A tryptophan on a helix of the target, a nuclear transport factor 2 family protein from Actinomycetes, marks a site where that helix runs beside an exposed β-strand edge. The starting design, a 75-residue minibinder, pairs its third strand with this edge and rests its first helix against the target's helix. All structures, and all gains or losses in binding, are computed rather than measured.

Target sequence: MSQQSHSIVQNAWKAFASHDADRISAVFTEDAEWLAPPGNATAIALDAPSHMVGRKAIVRFLAEDFPRLFVRDVTVTFHEFHTDGERVVVEETMTATLANGNHYANDYCFVFELRDELIHRVREYMDTARGHRMVFGEVPSSSSSAWPRCGHTPPNSRSASVTDVGCPSAR

Starting binder sequence: GKTKVRVTKEGWVQITYEQGTLIKQRFPDLNEEGKEALRQFFKLYLDVSEEKLEKVTEFVMEQIKKGAETVTFYV

The predicted pose of the binder on its target:
């Protein structure tokens, strides 16, 4: 039950890592969807949709588009898996070398929905500000490397946890 | 084989596939209590027989128990 759902999702990353379209296709339902944050840096850089509808779109992204931006040294570090038997939540860090030679690192939370032992829906969450900085921006200087103080256009959100330095995350 | 496995005494387990992608996860208890979790991880990411899976898991556990800082092998 929960072990099977966990195993299905964890094994899917083995398929993703292969960049093999047939292997990737085998883990999704035909009408699967992948929902990533609108306007995320990866989608912009690749001129790819942030909401992929259908297995074919997902496979194209994972097998063909993703390697054009994240060109080598891709490392996925799994931190947590949580499941209620039908949904699996994955917390992970991905690092890689970008096409421009810069280092990429970001933290992700994925919510997987399974149907008939296949992945039917993926909701991807990440720090989009960090993603944009890593893909498009300069490496922060030491004087500006701290978490930013809120003072620009802060997201409307409640405080969450330990880093309540006056700039809470968006909802 | 072509799949590289690396396990550290701190509990980091890394799988490197032929195309260079690396997957890793931390197992804080590389002892008898944590052995099954390690075995299940290997089962998911290594394409090996049940007999080899058992041998690999036991090998890693023994080397860490003997004080190895890192255990590296291919499957």
């Amino acid at each position: 039950m929960s072990q099977q759902s966990h195993s299905i999702v964890q094994n899917a990353w083995k398929a993703f890592a292969s960049h093999d379209a047939d292997r990737i296709s085998a883990v999704f339902t035909e009408d699967a969807e992948w929902l990533a944050p609108p306007g995320n840096a990866t989608a912009i850089a690749l001129d790819a949709p942030s909401h992929m509808v259908g297995r074919k779109a997902i496979v194209r992204f994972l097998a063909e588009d993703f390697p054009r931006l994240f060109v080598r040294d891709v490392t996925v570090t799994f931190h947590e898996f949580h499941t209620d038997g039908e949904r699996v939540v994955v917390e992970e860090t991905m690092t890689a070398t970008l096409a421009n030679g810069n280092h990429y690192a970001n933290d992700y939370c994925f919510v997987f929905e399974l149907r008939d032992e296949l992945i039917h829906r993926v909701r991807e969450y990440m720090d989009t500000a960090r993603g944009h900085r890593m893909v498009f921006g300069e490496v922060p200087s030491s004087s500006s490397s701290a978490w930013p103080r809120c003072g620009h256009t802060p997201p409307n959100s409640r405080s969450a946890s330990v880093t309540d330095v006056g700039c809470p995350s968006a909802r | 084989g072509k799949t590289k496995v690396r396990v550290t005494k701190e509990g980091w387990v890394q799988i490197t596939y032929e195309q260079g992608t690396l997957i890793k996860q931390r197992f804080p208890d590389l002892n008898e209590e944590g052995k099954e979790a390690l075995r299940q991880f290997f089962k998911l990411y290594l394409d090996v027989s049940e007999e080899k899976l058992e041998k690999v898991t036991e090998f890693v556990m023994e080397q860490i128990k003997k004080g190895a800082e890192t255990v590296t092998f291919y499957v």

Each variant is compared with the template, the best design so far. Mutations always refer to the binder.

## Variant 1: Q19H+I23W

Binder loop residue Q19 hydrogen-bonds to the backbone of target A17, and strand residue I23 packs against target W13 and F78. With both mutations, predicted binding goes down. No reliable pose emerges, so neither can be singled out, and the template stays.

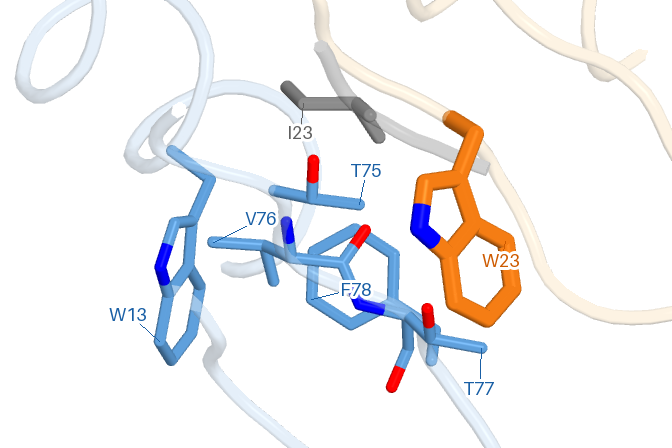
I23W overlaid on the earlier pose near target W13 and F78, with the old side chain gray, the new one orange and target residues blue. In every panel, a dashed line is a polar contact in that particular model; some don't hold up in repeat predictions, and the text doesn't count them.

## Variant 2: Y17H+G20Y

Y17, on the binder's second strand, grazes target K14 and A17, while G20, on the third, grazes target V74. The prediction is a loss in affinity. The pose is uncertain, though tyrosine may need room that glycine does not.

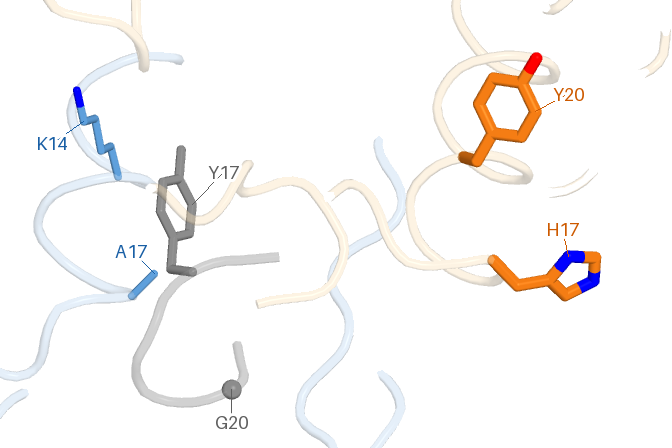
Y17H+G20Y overlaid on the earlier pose, with target K14 and A17.

## Variant 3: Q19L

This mutation alone replaces the glutamine that bonds to the backbone of target A17. The binder is now expected to bind less readily. It cannot be placed reliably, but leucine's inability to form that hydrogen bond is a plausible cause.

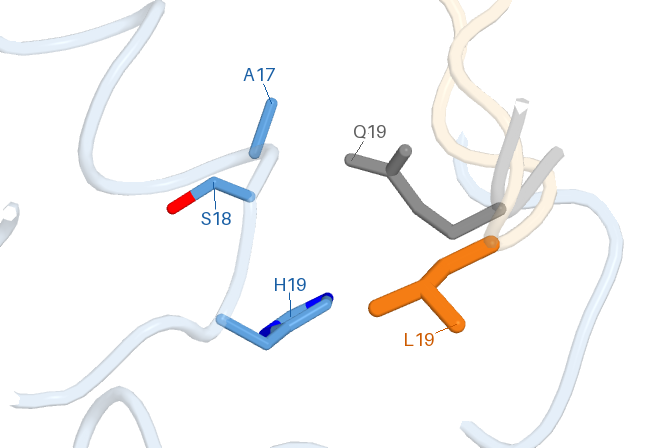
Q19L beside target A17, S18 and H19.

## Variant 4: L22K+L44N

Binder L22 pairs its backbone with target V74 and V76 and touches T75; helix residue L44 lies against target Q10 and N11. Once both are replaced, the modelled binder binds far more tightly and becomes the template.

K22 keeps the strand contacts, while N44 hydrogen-bonds to target S7 and Q10. Nearby, binder Y45 trades packing on target K14 for F78, and binder Q25 loses its bond to target Q10. An amide probably suits this polar patch better than leucine, although neither mutation is tested alone.

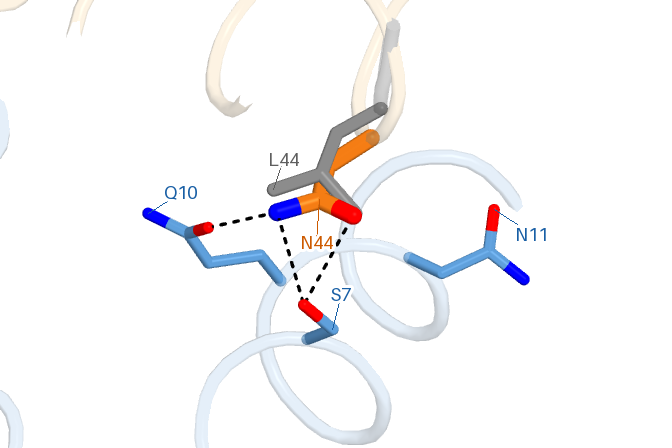
L44N beside target S7, Q10 and N11.

## Variant 5: K24W+D47Q

Binder K24 lies across target T75 and T77 and pairs with the V76 and F78 backbone. Loop residue D47 forms salt bridges with target K14 and R23. Together, the mutations are predicted to strongly disfavor binding. No dependable pose results; lost charge pairing, added bulk on the strand or both could be responsible.

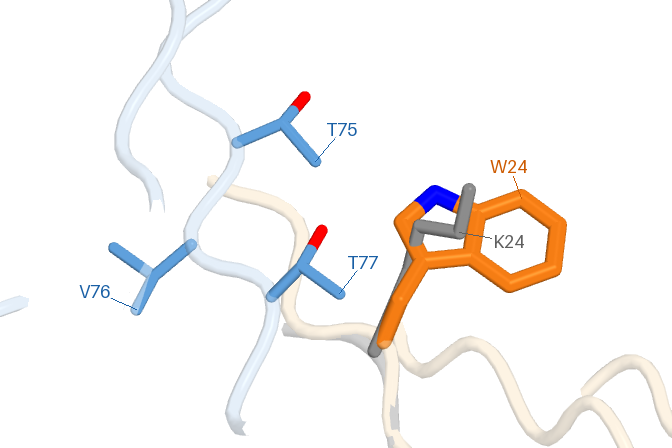
K24W overlaid on the earlier pose, with target T75, V76 and T77.

## Variant 6: T21E+K24Q

On the pairing strand, T21 touches target A17 and V74, and K24 covers target T75 and T77. Following these mutations, the target is predicted to be bound about as well as by the template, which is retained. In a shifted pose, E21 hydrogen-bonds to target H19 and Q24 to target T77, while N44 loses its bond to target S7. Gains and losses may cancel.

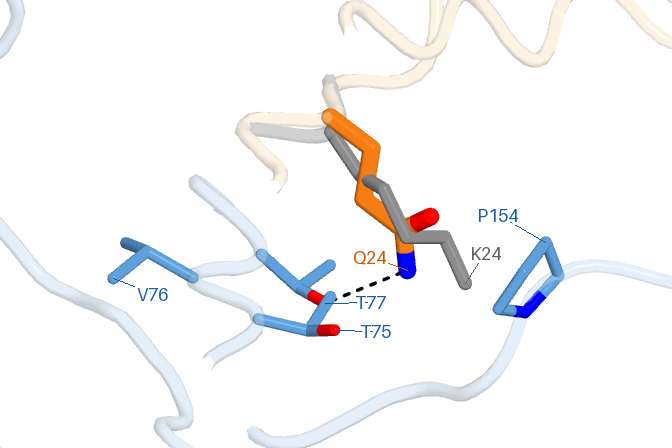
K24Q near target T75 and T77, with the old binder overlaid on the new pose.

## Variant 7: Q19Y+K24H

Binder Q19 bonds to the backbone of target A17, and K24 spans target T75 and T77. When both are mutated, computed binding drops sharply. Y19 only brushes target S18, while H24 keeps the backbone pairing and bonds to target T77 but leaves T75. Losing the A17 bond probably contributes, as Q19L suggests.

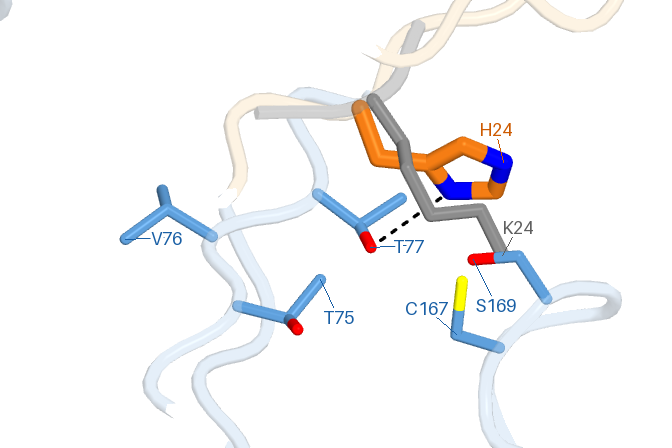
K24H beside target T75, V76 and T77.

## Variant 8: W12S+N44G

W12, on the binder's second strand, rests on target T77, and N44 bonds to target S7 and Q10. The prediction is no real difference in affinity. S12 makes no lasting contact and G44 only skims the target helix, suggesting that neither original side chain is essential.

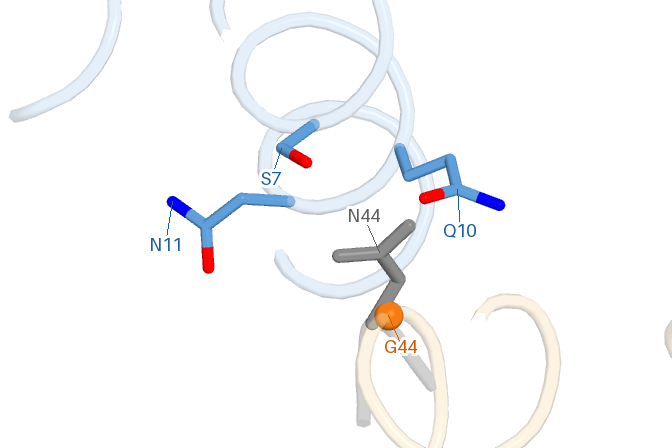
N44G beside target S7, Q10 and N11.

## Variant 9: W12N+Q40S

Binder W12 contacts target T77, and helix residue Q40 lightly touches target Q3 and S7. The mutated binder is expected to bind far less readily. N12 loses target T77, S40 brushes only target Q3, and N44 loses its bond to target S7. Variant 8 tolerates similar losses, so the contacts do not explain this drop.

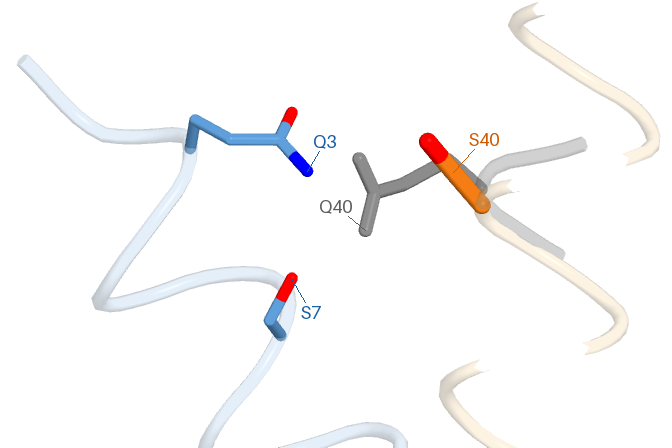
Q40S beside target Q3 and S7.

## Variant 10: N44Q+Y45Q

On the binder helix, N44 bonds to target S7 and Q10, and Y45 packs against target Q10 and F78. With two glutamines in place, the modelled binder binds about as before. Q44 bonds to target S7 and, through its backbone, N11; binder Q45 and Q25 both bond to target Q10. These polar contacts may offset the lost aromatic packing.

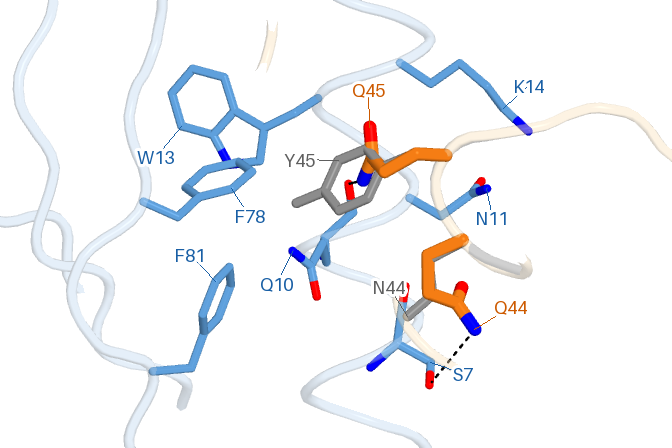
N44Q+Y45Q near target S7, Q10, N11 and F78.

## Variant 11: K24Q

The lysine lying over target T75 and T77 now becomes glutamine with no accompanying change. This mutation is predicted to favor binding and is carried into the template. Q24 preserves the packing and backbone pairing and adds a hydrogen bond to target T77, while binder I23 regains contact with target W13. An amide beside the threonine hydroxyl plausibly helps, as may the neighboring packing.

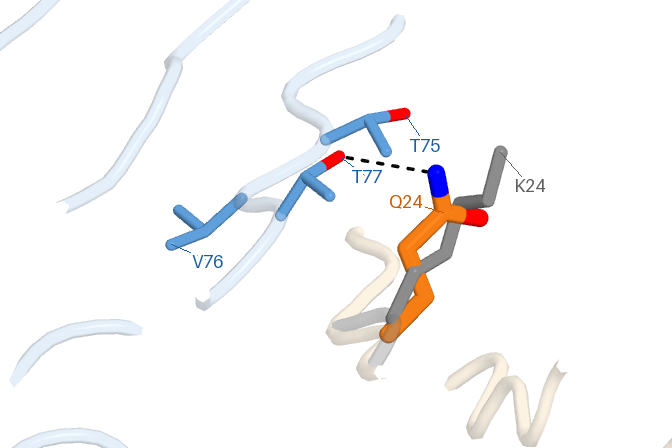
K24Q beside target T75, V76 and T77.

## Variant 12: K22V+R26K

Binder K22 pairs with target V74 and V76 and touches T75; R26, further along the strand, grazes target F78. After these mutations, predicted binding roughly matches the template's. V22 retains the same contacts, and K26 has no persistent ones. Position 22 appears to work mainly through its backbone.

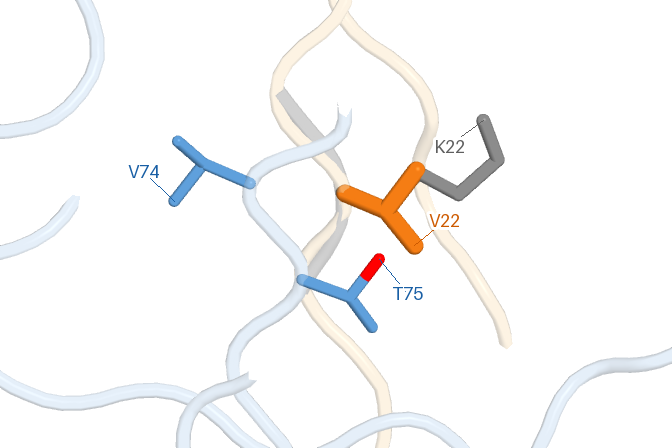
K22V near target V74 and T75, with the old binder overlaid on the new pose.

## Variant 13: Y45L

Binder Y45 sits against target Q10 and F78. With leucine here, predicted binding rises substantially, and the variant becomes the template.

L45 packs against target Q10 and K14, binder Q25 regains its bond to target Q10, and the N44 backbone bonds to target N11. Similar bonds appear in variant 10 without a gain, so the likelier cause is the fit of a compact hydrophobic residue against the aliphatic parts of target Q10 and K14.

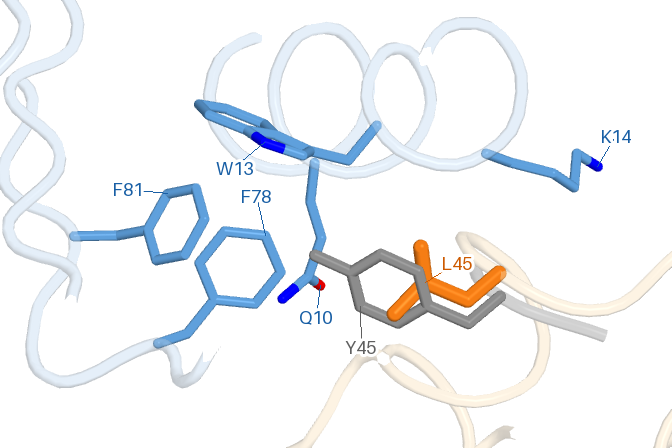
Y45L among target Q10, W13, K14 and F78.

## Variant 14: E10D+T21F

Binder loop residue E10 has no stable target contact, while T21 touches target A17 and V74. The computed affinity shows little change. D10 remains uninvolved, and F21 additionally reaches target H19 and V76. As in variant 6, extra contact here brings no evident benefit.

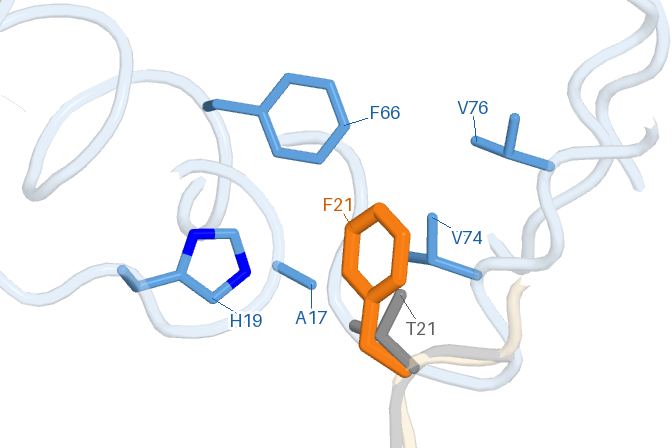
T21F among target A17, H19, V74 and V76.

## Variant 15: N44S

Binder N44 hydrogen-bonds to target S7 and Q10 and, through its backbone, to N11. With serine, the binder is expected to bind as before. S44 loses the side-chain bonds but keeps the backbone bond and packing against target Q10 and N11, which apparently suffice.

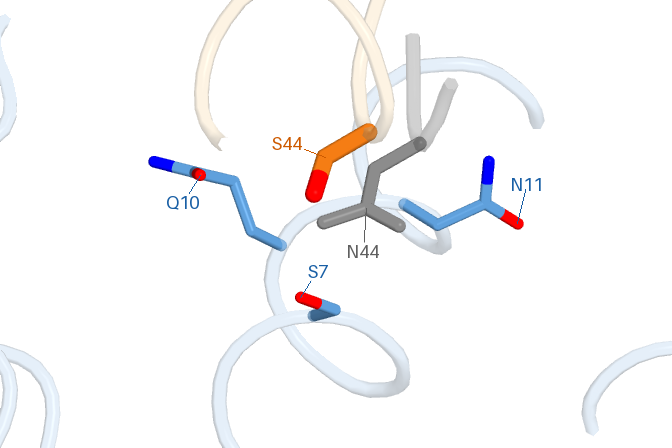
N44S beside target S7, Q10 and N11.

## Variant 16: Q40H

Binder Q40 makes only glancing contact with target Q3 and S7. Once histidine is introduced, modelled binding is about as tight as before. H40 settles against target Q3, a contact perhaps too peripheral to matter.

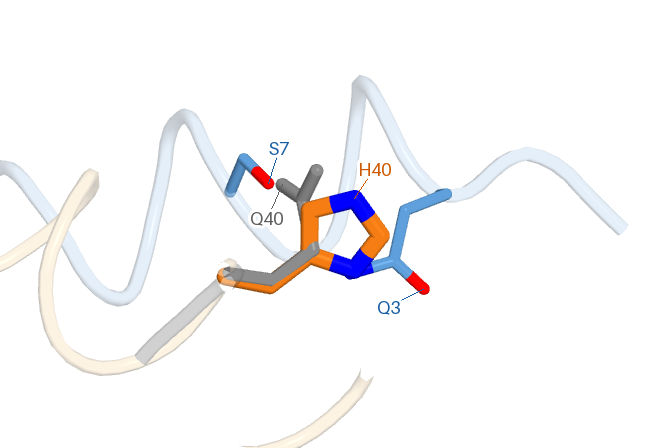
Q40H beside target Q3 and S7.

## Variant 17: Q24K

This reversion removes the glutamine that covers target T75 and bonds to T77. Its predicted influence on binding is neutral, so the template keeps Q24. K24 loses the side-chain bond but retains the packing and backbone pairing. The advantage seen in variant 11 therefore seems to depend on context, perhaps mattering less with L45 present.

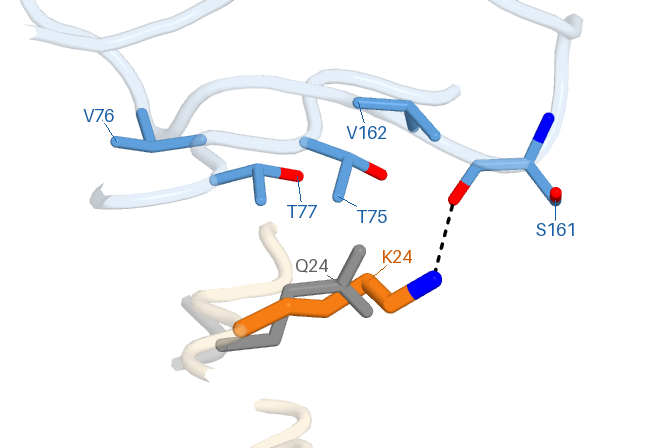
Q24K beside target T75, V76 and T77.

## Variant 18: I23L

Binder I23 nestles against target W13 and F78. Following I23L, the target is predicted to be bound about as well as by the template, which stays. L23 keeps target W13 and exchanges F78 for V76, suggesting that this hydrophobic patch accepts either aliphatic shape.

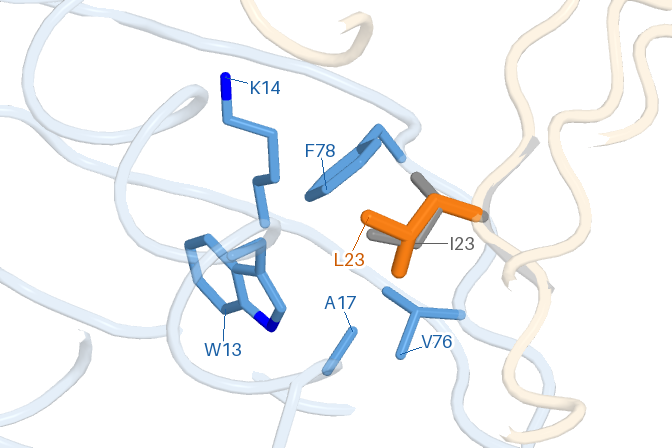
I23L among target W13, V76 and F78.

## The final design

The best design is variant 13, which carries L22K+K24Q+L44N+Y45L. It is predicted to bind far better than the start, with a confidently modelled interface.

Final sequence: GKTKVRVTKEGWVQITYEQGTKIQQRFPDLNEEGKEALRQFFKNLLDVSEEKLEKVTEFVMEQIKKGAETVTFYV

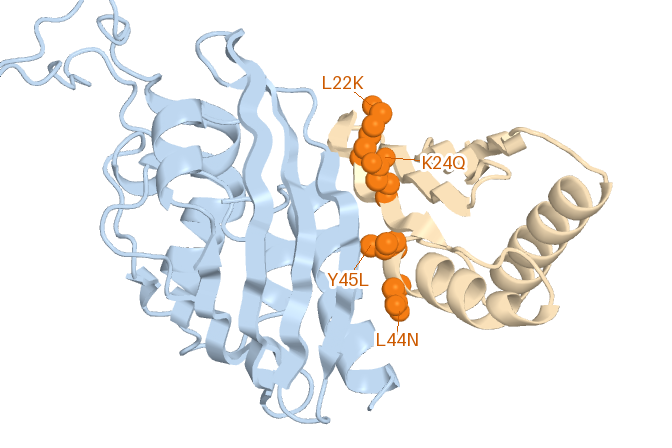
The final complex, with the target pale blue, the binder pale orange and side chains that differ from the start as orange spheres.

## What the target wants

The predictions favor a binder strand whose backbone at positions 22 and 24 pairs with target V74, V76 and F78. Position 23 suits isoleucine or leucine against target W13. Position 24 suits glutamine over target T75 and T77, though lysine does as well in the final context. Binder Q25 bridges target Q10 and F78, while positions 21 and 22 tolerate varied side chains.

Against the target helix, the predictions favor leucine over tyrosine at binder position 45, the largest gain traced to a single mutation. A small polar residue such as asparagine or serine serves at 44, and the best design keeps an acidic residue at 47 facing target K14 and R23.

Binder Q19 is best retained: every variant replacing it fares worse, although its bond to target A17 is not among the final contacts. The predictions also caution against aromatic rings at binder positions 20, 23 and 24, and against Y17H, D47Q and W12N+Q40S. These last warnings all come from paired mutations, so the individual causes remain unresolved.